**Biochemist:** What makes this site hard to bind? The target is an HPr domain-containing protein from Fictibacillus, and its surface mixes oily residues (F17, L49, L50, I53, A54) with polar or charged ones (N45, S48, R34, K47). A binder has to bury the first kind without stranding the second. Here is the target sequence: MLKEAAKMKVICRTPLFAGNAGDVVRFFEKYEERVYVKKGGHTANGKSLLGLIALSCYPDSELDVICEPHNPSFYEELFTIGIFQRLPQ
And here is the 93-residue minibinder we start from: NSSRRRARRLEEIEEDLEAAKRILELLEERGEEFRGYVDEIIDEVIDELEEIIEELENMEVSEEEEELRESALEMARYYLRVFRRRKRRRARQ

In silico complex, binder last:
């Protein structure tokens, strides 16, 4: 049975195709878990700079961030880097 | 084992090269959406491709993997040349 918080829906407040993408990769690289970022029908390896740039995330893009296996600390720290905002209901 | 780790790394590199291709297509088709960031994106792609090429050139592979490594090198060098040309054209303006 998969845990309920296997993914986190977020809003990306800044574009992810410049220095901000590098900051995101460096954050994800601190975790040994597999990290994926999804936008629409596209999925990128969160630790791939080129993959994140290719998602072409504009400001206020809606994304799913997935950490496998589940790590609650990852999701708590995700919102401390100032790039992502938890998606409101 | 190390053979499976190398195979996975080669697959990740191939995915990165496909991402470079997609970035090129996005810049050509939707470039105005990236206005103000195009030069920075080009610089970041160039840096990443240079790192990939260095990694591939120093990668110890089996005879079985040599064709994959050489194919990835050819592709990485191709996109590096494409992005460098774009950088030079933009610098002349």
């Amino acid at each position: 049975m998969l845990k309920e918080a296997a993914k986190m829906k977020v809003i990306c407040r800044t574009p992810l195709f410049a220095g901000n993408a590098g900051d995101v990769v460096r954050f994800f690289e601190k975790y040994e878990e597999r990290v994926y970022v999804k936008k629409g029908g596209h999925t990128a390896n969160g630790k791939s700079l080129l993959g994140l740039i290719a998602l072409s995330c504009y400001p206020d893009s809606e994304l799913d961030v997935i950490c496998e296996p589940h790590n609650p600390s990852f999701y708590e720290e995700l919102f401390t880097i100032g790039i992502f905002q938890r998606l409101p209901q | 084992n190390s053979s499976r780790r190398r195979a996975r790394r080669l697959e990740e590199i191939e995915e990165d090269l496909e991402a470079a291709k997609r970035i090129l297509e996005l810049l050509e088709e939707r470039g105005e959406e990236f206005r103000g960031y195009v030069d920075e994106i080009i610089d970041e792609v160039i840096d990443e491709l240079e790192e990939i090429i260095e990694e591939l050139e120093n990668m110890e592979v089996s005879e079985e993997e040599e064709e994959l490594r050489e194919s990835a090198l050819e592709m990485a060098r191709y996109y590096l040349r494409v992005f460098r040309r774009r950088k030079r054209r933009r610098a002349r303006q």

**Structural biologist:** The starting binder meets that surface with two helices and the loop between them. On helix 1, I23 packs on target L50, I53 and A54, while D16 hydrogen-bonds to target S48. In the loop, F34 packs on F17 and S56. On helix 2, Y37 and I41 reach F17. Keep in mind that every structure and every binding effect we discuss is computed; none has been measured in an experiment.

**Biochemist:** The first trial puts two aromatics on helix 1: D to F at position 16 and A to Y at position 19. Is predicted binding to the target increased, decreased, or unchanged?

**Structural biologist:** Decreased, and by a large margin in the prediction, so the starting design remains the current lead. D16 hydrogen-bonds to target S48 and A19 packs on target L50. With both mutations, the model finds no placement of the binder it can trust, so there are no new contacts to read. A likely reason is bulk: two large rings replace small side chains on a face that already lies against the target. The pair can't be split.

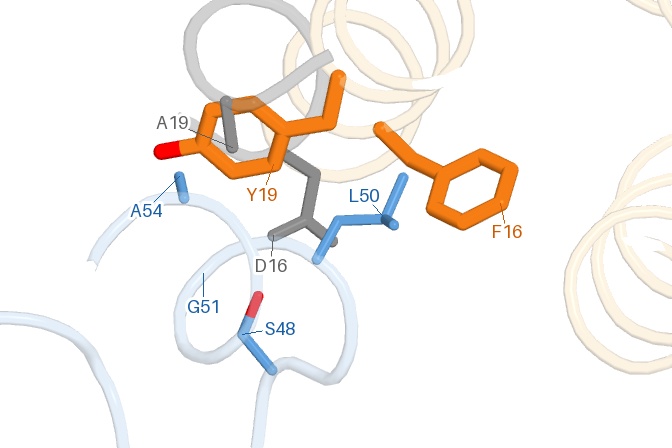
Close-up of D16F and A19Y with target residues S48, L50, G51 and A54; the old side chains are gray, the new ones orange and the target's residues blue. Dashes in these pictures mark polar contacts in a single prediction; the text counts only contacts that most of the models share.

**Biochemist:** Next, E to K at position 33 in the loop and E to V at position 48 on helix 2. Do they strengthen how the binder is predicted to hold onto the target?

**Structural biologist:** Yes, the prediction is plainly stronger binding, and both mutations carry forward into a new current lead. E33 used its side chain to hydrogen-bond to target Y58 and also packed on it; K33 bonds to Y58 through its own backbone instead. E48 packed on target L49 and L50, and V48 keeps L50. Valine probably suits oily L50 better than a charged glutamate does. Nearby, binder R35 now packs on Y58 and I41 on I53, while E44 loses its packing on A18. Which mutation matters more is unknown.

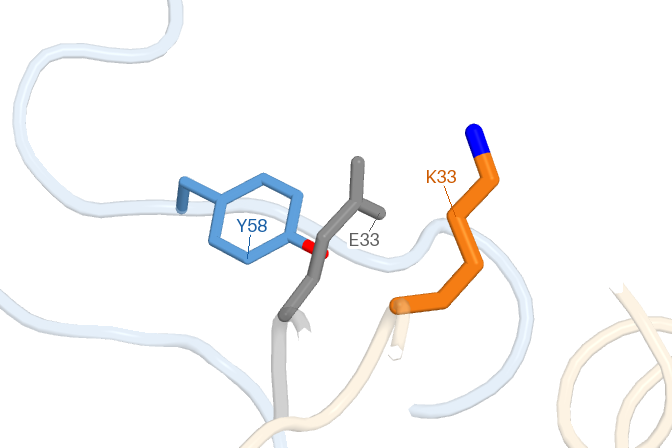
Close-up of E33K with target residue Y58.

**Biochemist:** Now I to R at position 23 on helix 1, with E to Q at position 44 on helix 2. Is this variant predicted to be a poorer binder than the current lead?

**Structural biologist:** Yes, a far poorer one by prediction, and the lead stands. I23 packs on target L50, I53 and A54, whereas E44 only grazes A18, L49 and I53. The variant yields no dependable pose. Placing arginine's charge against that oily trio is the likelier cause, though the trial doesn't isolate it.

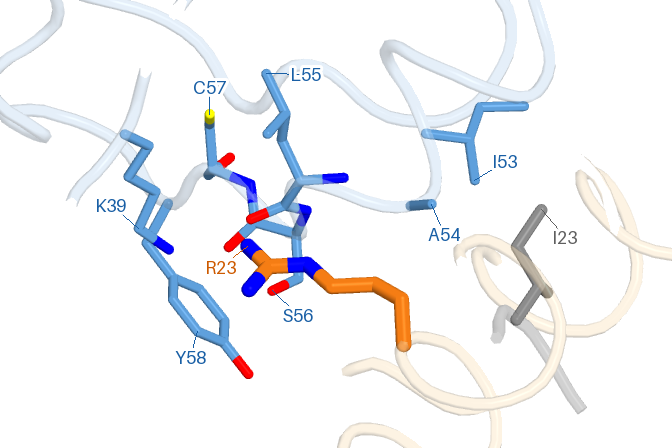
Close-up of I23R, with the variant laid onto the earlier design's pose, and target residues K39, I53, A54, L55, S56, C57 and Y58.

**Biochemist:** Two mutations on helix 2 follow: I to V at position 41 and E to T at position 44. In predicted binding, an improvement or a regression?

**Structural biologist:** Neither; the variant is expected to perform on par, and the lead is kept. V41 still packs on target F17 and I53, as I41 does. T44 packs on L49 and I53, which E44 only brushes. Valine is still a greasy side chain, which probably explains why position 41 accepts it. The extra packing from T44 brings no visible gain.

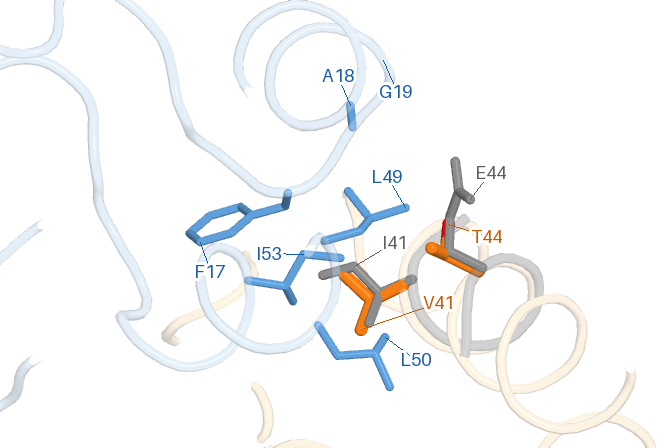
Close-up of I41V and E44T with target residues F17, A18, G19, L49, L50 and I53.

**Biochemist:** Then E to V at position 12, early in helix 1, and E to V at position 32 in the loop. Do they raise, lower, or preserve predicted binding?

**Structural biologist:** They raise it plainly in the model, and both are carried forward in the new lead. E12 had no lasting contact; V12 packs on target K47 and S48. V32 forms a backbone hydrogen bond to Y58, which E32 of the binder merely grazed. Other binder residues engage too: the R8 side chain bonds to the backbone of the target's own E32, E11 forms a salt bridge with target R34, and the E15 side chain bonds to the backbone of N45. R22 gives up a hydrogen bond to H42. The gain probably reflects this wider contact along helix 1, but credit is shared.

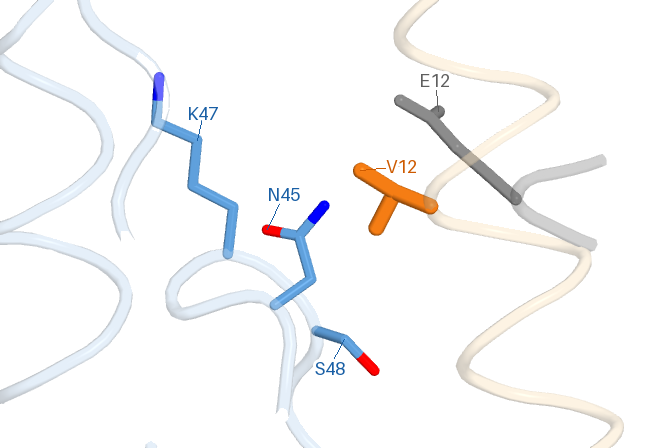
Close-up of E12V with target residues N45, K47 and S48.

**Biochemist:** Consider E to I at position 11 on helix 1 and E to W at position 44 on helix 2. How would you classify the effect on predicted binding?

**Structural biologist:** Decreased, to a plain degree, according to the prediction; the lead doesn't change. E11 loses its salt bridge with target R34, and I11 finds no lasting partner. W44 packs on A18 as well as L49, so it gains contact. Meanwhile R8 and E15 lose their hydrogen bonds to the backbone of target E32 and N45. The larger ring at 44 evidently doesn't make up for the rest, but the contacts don't say which mutation does the harm.

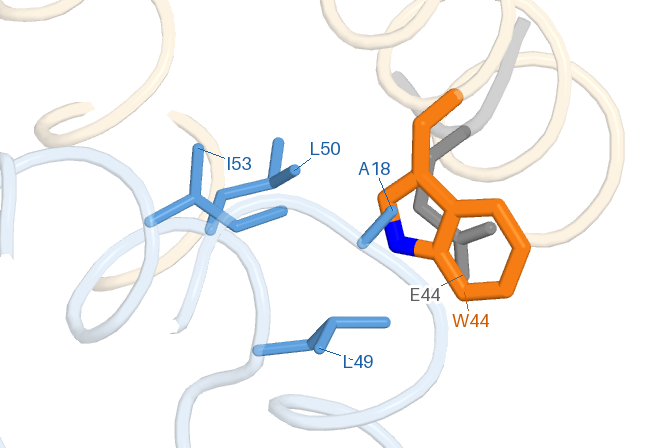
Close-up of E44W with target residues A18, L49, L50 and I53.

**Biochemist:** What about two arginines, K to R at position 33 and E to R at position 44? Does predicted binding get stronger?

**Structural biologist:** No, it is modelled to stay roughly where it was, and the lead is retained. R33 swaps the backbone hydrogen bond to target Y58 for a side-chain one to S56. R44 packs on L49 just as E44 does. One polar contact replacing another may be why the loop mutation costs nothing. At 44, even reversing the charge makes no clear difference.

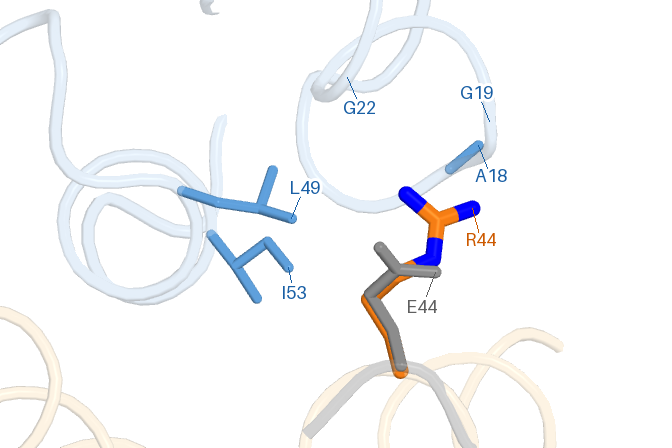
Close-up of E44R with target residues A18, G19, G22, L49 and I53.

**Biochemist:** Two valines now: A to V at position 19 on helix 1 and Y to V at position 37 on helix 2. Would this be a poorer binder than the current lead?

**Structural biologist:** Yes, much poorer in the prediction, so the lead holds. A19 packs on target L50, and Y37 packs on P15, F17 and A18. For the variant, the model can't settle on a credible pose. Position 19 has now failed with tyrosine and with valine, each time alongside another mutation, which hints that there is little room beyond alanine. Losing the tyrosine remains a rival explanation here.

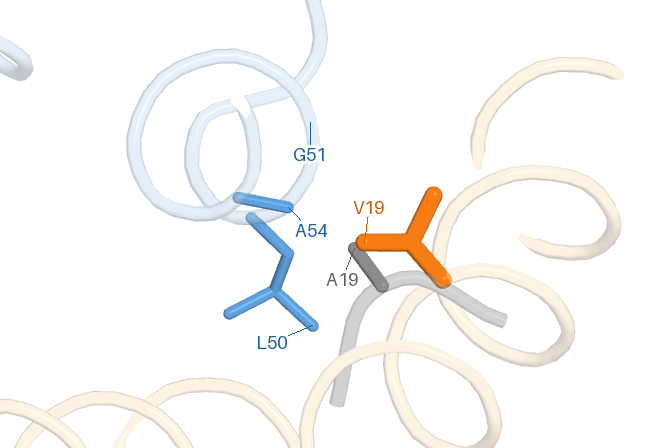
Close-up of A19V with target residues L50, G51 and A54.

**Biochemist:** Back to the loop, with V to A at position 32 and K to T at position 33. Improvement or regression, in the prediction?

**Structural biologist:** Neither; it is predicted to be about equal, and the lead keeps V32 and K33. Both of those residues make backbone hydrogen bonds to target Y58. In the variant, A32 has no lasting contact and T33 just skims S56. Since both bonds vanish without a clear penalty, they probably contribute little.

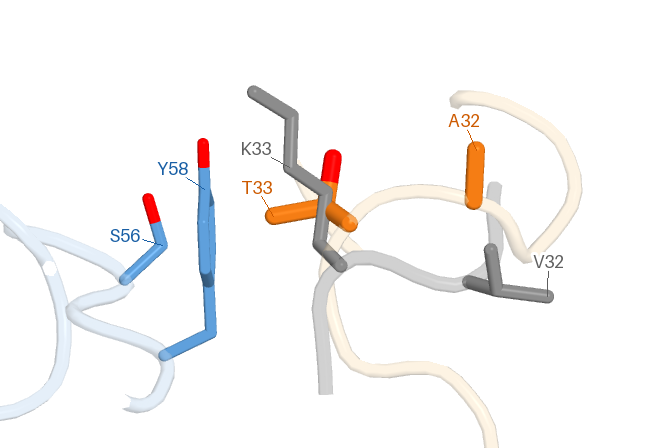
Close-up of V32A and K33T with target residues S56 and Y58.

**Biochemist:** On helix 1, E to S at position 11 and A to G at position 19. Raise, lower, or preserve?

**Structural biologist:** Binding is preserved, as far as the model can tell, and neither mutation is adopted. S11 loses the salt bridge with target R34, and R8 loses its bond to the backbone of target E32. G19 only skims L50, G51 and A54, where A19 packs on L50. In return, D16 adds a backbone hydrogen bond to S48, and R8 no longer sits near the like charge of R34. Those changes may offset the losses. Losing the E11 salt bridge is therefore not enough, by itself, to explain the weaker I11 and W44 pair.

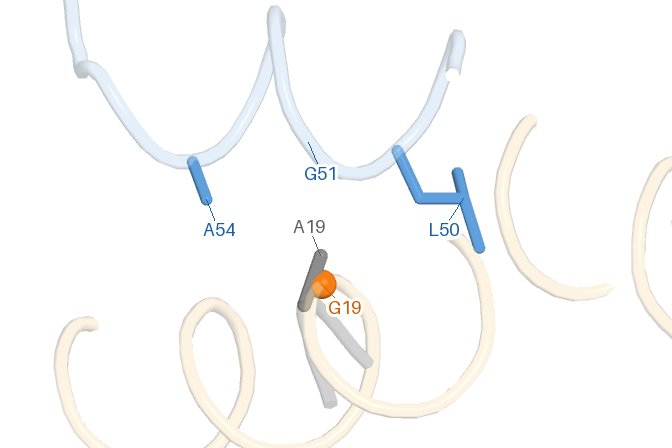
Close-up of A19G with target residues L50, G51 and A54.

**Biochemist:** Next come D to S at position 16 and I to M at position 41. Is predicted binding increased, decreased, or unchanged?

**Structural biologist:** Unchanged, within what the prediction can resolve, and the lead stays. The D16 side chain hydrogen-bonds to target S48 and to the backbone of L49 and L50. S16 keeps only the S48 bond, plus packing on L50. M41 stays on I53 but leaves F17, and E15 loses its bond to the N45 backbone. Serine is still polar enough to satisfy S48, which may be what counts. Why the other losses cost nothing is not clear from the contacts.

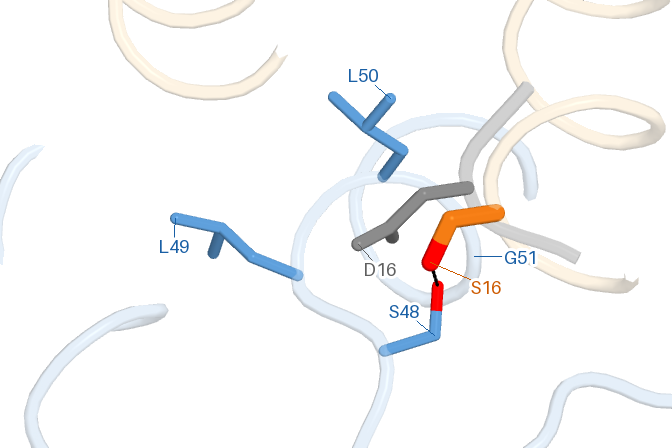
Close-up of D16S with target residues S48, L49, L50 and G51.

**Biochemist:** Try E to D at position 15 together with A to G at position 19. Does this pair strengthen the predicted hold?

**Structural biologist:** Yes, plainly so in the model, and D15 and G19 both join the new current lead. E15 bonded to the backbone of target N45; D15 bonds to the N45 side chain and still packs on it. G19 touches L50, G51 and A54 only lightly. R8 now packs on R34, and D16 adds a backbone hydrogen bond to S48. The shorter acid may simply fit N45 better. A19G showed no gain beside E11S, but D15 is never tested without it, so the credit stays joint.

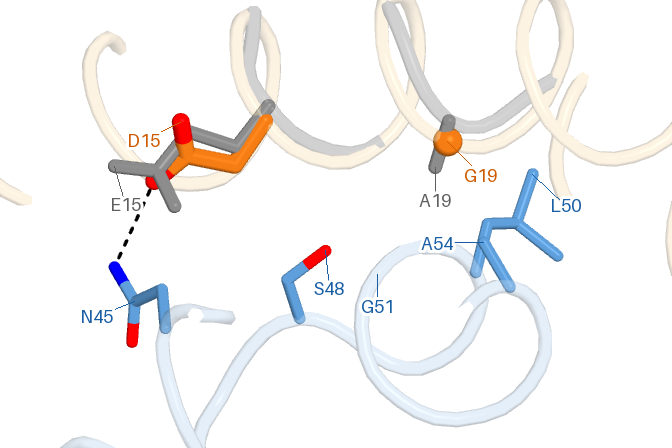
Close-up of E15D and A19G with target residues N45, S48, L50, G51 and A54.

**Biochemist:** Now A to I at position 20 on helix 1 and I to A at position 41 on helix 2. Poorer than the lead?

**Structural biologist:** Yes, far poorer by prediction; the lead is untouched. I20 packs on target L50, which A20 only grazes. A41 loses I41's packing on F17 and I53. The loop suffers as well: K33 drops its backbone bond to Y58, and F34 its packing on S56. Alanine is probably too small to fill the place of isoleucine, whereas valine and methionine kept some contact there. Even so, I20 could be the culprit.

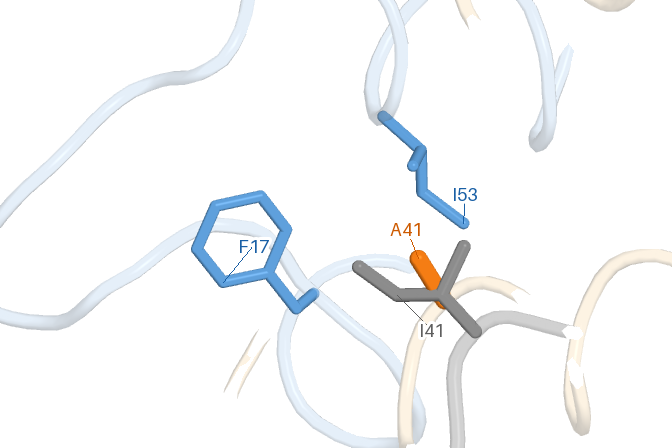
Close-up of I41A with target residues F17 and I53.

**Biochemist:** Next, D back to E at position 15, with A to P at position 20. An improvement or a regression?

**Structural biologist:** A regression, and a severe one in the prediction, so D15 and A20 stay. D15 hydrogen-bonds to target N45, and A20 lies lightly against L50. The variant gives no reliable pose. Proline disrupts helices, and position 20 is inside one, so it is the likelier cause; E15, after all, served in the previous lead.

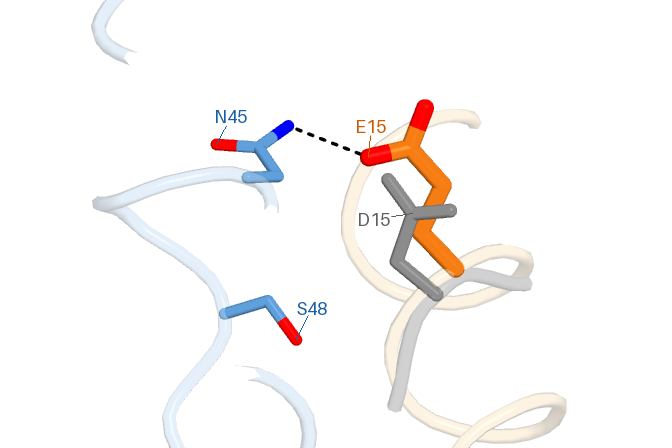
Close-up of D15E with target residues N45 and S48.

**Biochemist:** Then V to A at position 12 and A to I at position 20, both on helix 1. What happens to predicted binding?

**Structural biologist:** The model lowers it sharply, and the lead remains. A12 barely reaches target N45, K47 and S48, where V12 packs on K47 and S48. I20 again packs on L50, yet L26 loses A54 and V45 loses L50. Isoleucine at 20 has now appeared in two heavy losses, so its added bulk may push neighbors off the surface. The weaker contact at 12 could also contribute.

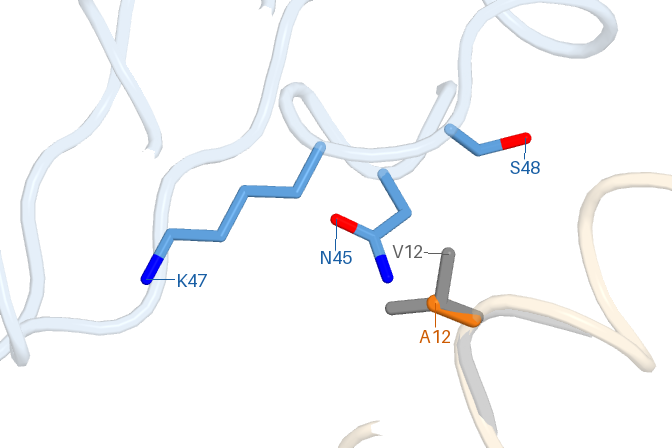
Close-up of V12A with target residues N45, K47 and S48.

**Biochemist:** D to I at position 16 and F to M at position 34 in the loop: how do you classify the effect?

**Structural biologist:** Decreased, with a large predicted drop, and the lead is kept. I16 retains a backbone bond to target S48 and packing on S48 and L50, but loses every side-chain hydrogen bond D16 made to S48 and to the backbone of L49 and L50. M34 leaves F17 and S56 for I53 and loses its backbone bond to Y58. Isoleucine's side chain can't hydrogen-bond, while the tolerated serine can, which fits the result. The loss of F34 may matter just as much.

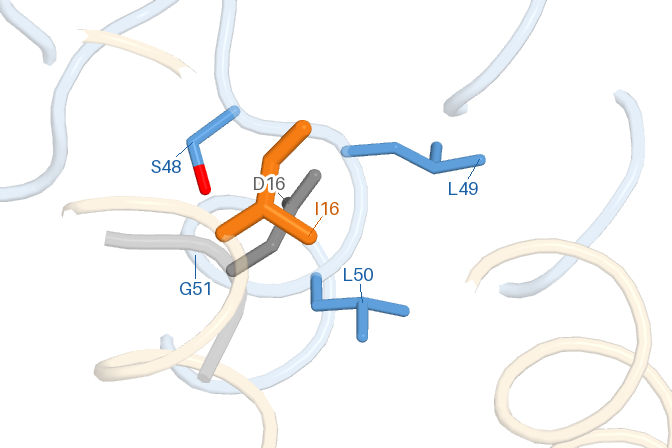
Close-up of D16I with target residues S48, L49, L50 and G51.

**Biochemist:** Now Y to A at position 37 on helix 2, with R to M at position 86 on helix 3. Does the hold get stronger?

**Structural biologist:** No, predicted binding stays about level, and the lead doesn't move. A37 still packs on target F17 but gives up P15 and A18. Position 86 has no lasting target contact before or after. The tyrosine's extra contacts are apparently dispensable, which shifts suspicion for the earlier double-valine failure toward A19V.

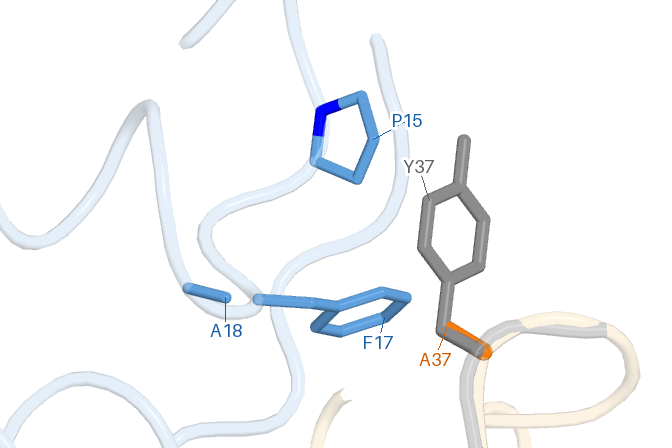
Close-up of Y37A with target residues P15, F17 and A18.

**Biochemist:** Consider A to E at position 20 and K to Y at position 33. Is this variant a poorer binder?

**Structural biologist:** Yes, by a wide margin in the prediction, and the lead persists. The binder also sits differently on the target. E20 now hydrogen-bonds to S48 and to the backbone of L50, contacts that D16 makes in the lead, while Y33 touches nothing steadily. The new acid may compete with D16 for the same partners and favor another placement.

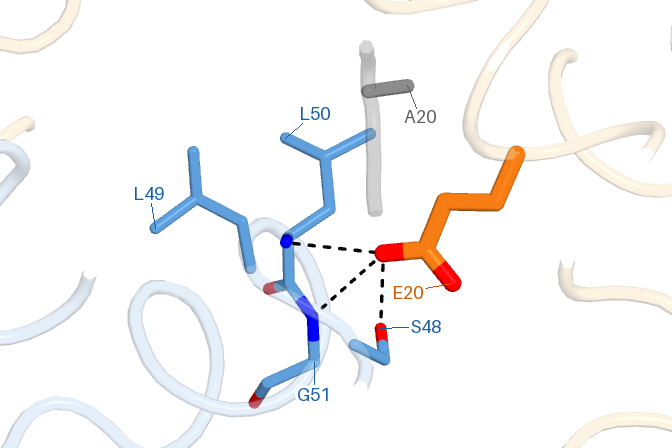
Close-up of A20E, with the old binder laid onto the new pose, and target residues S48, L49, L50 and G51.

**Biochemist:** And R to L at position 8 with E to G at position 11, near the start of helix 1?

**Structural biologist:** An improvement or a regression? Neither; the model puts it level, and R8 and E11 remain in the lead. R8 bonds to the backbone of target E32 and packs on R34, but it also sits near the like charges of R34 and K47. E11 forms a salt bridge with R34. L8 and G11 make no lasting contact. R8's good and bad contacts may roughly cancel, so losing them costs little.

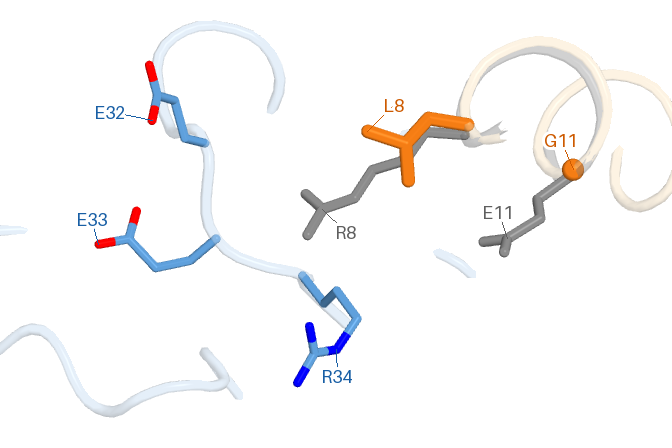
Close-up of R8L and E11G with target residues E32, E33 and R34.

**Biochemist:** Which design finishes as the overall best?

**Structural biologist:** The lead from the E15D and A19G trial. It carries E12V, E15D, A19G, E32V, E33K and E48V, and it is predicted to bind far better than the starting design. Its sequence: NSSRRRARRLEVIEDDLEGAKRILELLEERGVKFRGYVDEIIDEVIDVLEEIIEELENMEVSEEEEELRESALEMARYYLRVFRRRKRRRARQ

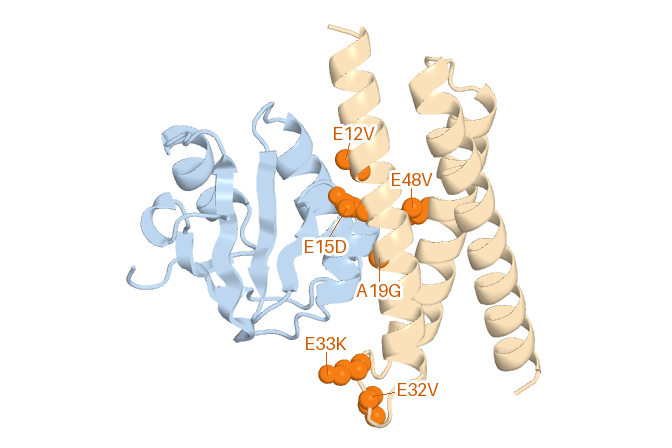
The whole final complex, target pale blue and binder pale orange, with the side chains that differ from the start shown as orange spheres.

**Biochemist:** So what does this target want from a binder?

**Structural biologist:** The predictions favor an oily core with polar contacts beside it. Keep a greasy residue at 23, against L50, I53 and A54; arginine there coincides with collapse. At 41, valine and methionine serve as well as isoleucine, while alanine appears in a failed pair. Valine at 48, facing L50, and at 12, against K47 and S48, both belong to improved pairs.

**Biochemist:** And the polar positions?

**Structural biologist:** At 16, favor a small side chain that can hydrogen-bond to S48: aspartate or serine holds up, while phenylalanine and isoleucine sit in failed pairs. Aspartate at 15, facing N45, is part of a gain. Keep 19 small, as glycine or alanine. Leave 20 as alanine, since isoleucine, proline and glutamate all accompany large losses, though never alone. Keeping F34 on F17 and S56 is prudent, but its role isn't isolated.

**Biochemist:** Where is there freedom?

**Structural biologist:** Positions 8, 11, 32, 33 and 37 tolerate at least some replacements that lose contacts, and 44 accepts threonine or arginine. The broader caution is that extra contact isn't automatically better: I20 and W44 both add packing, yet their variants are predicted to bind worse.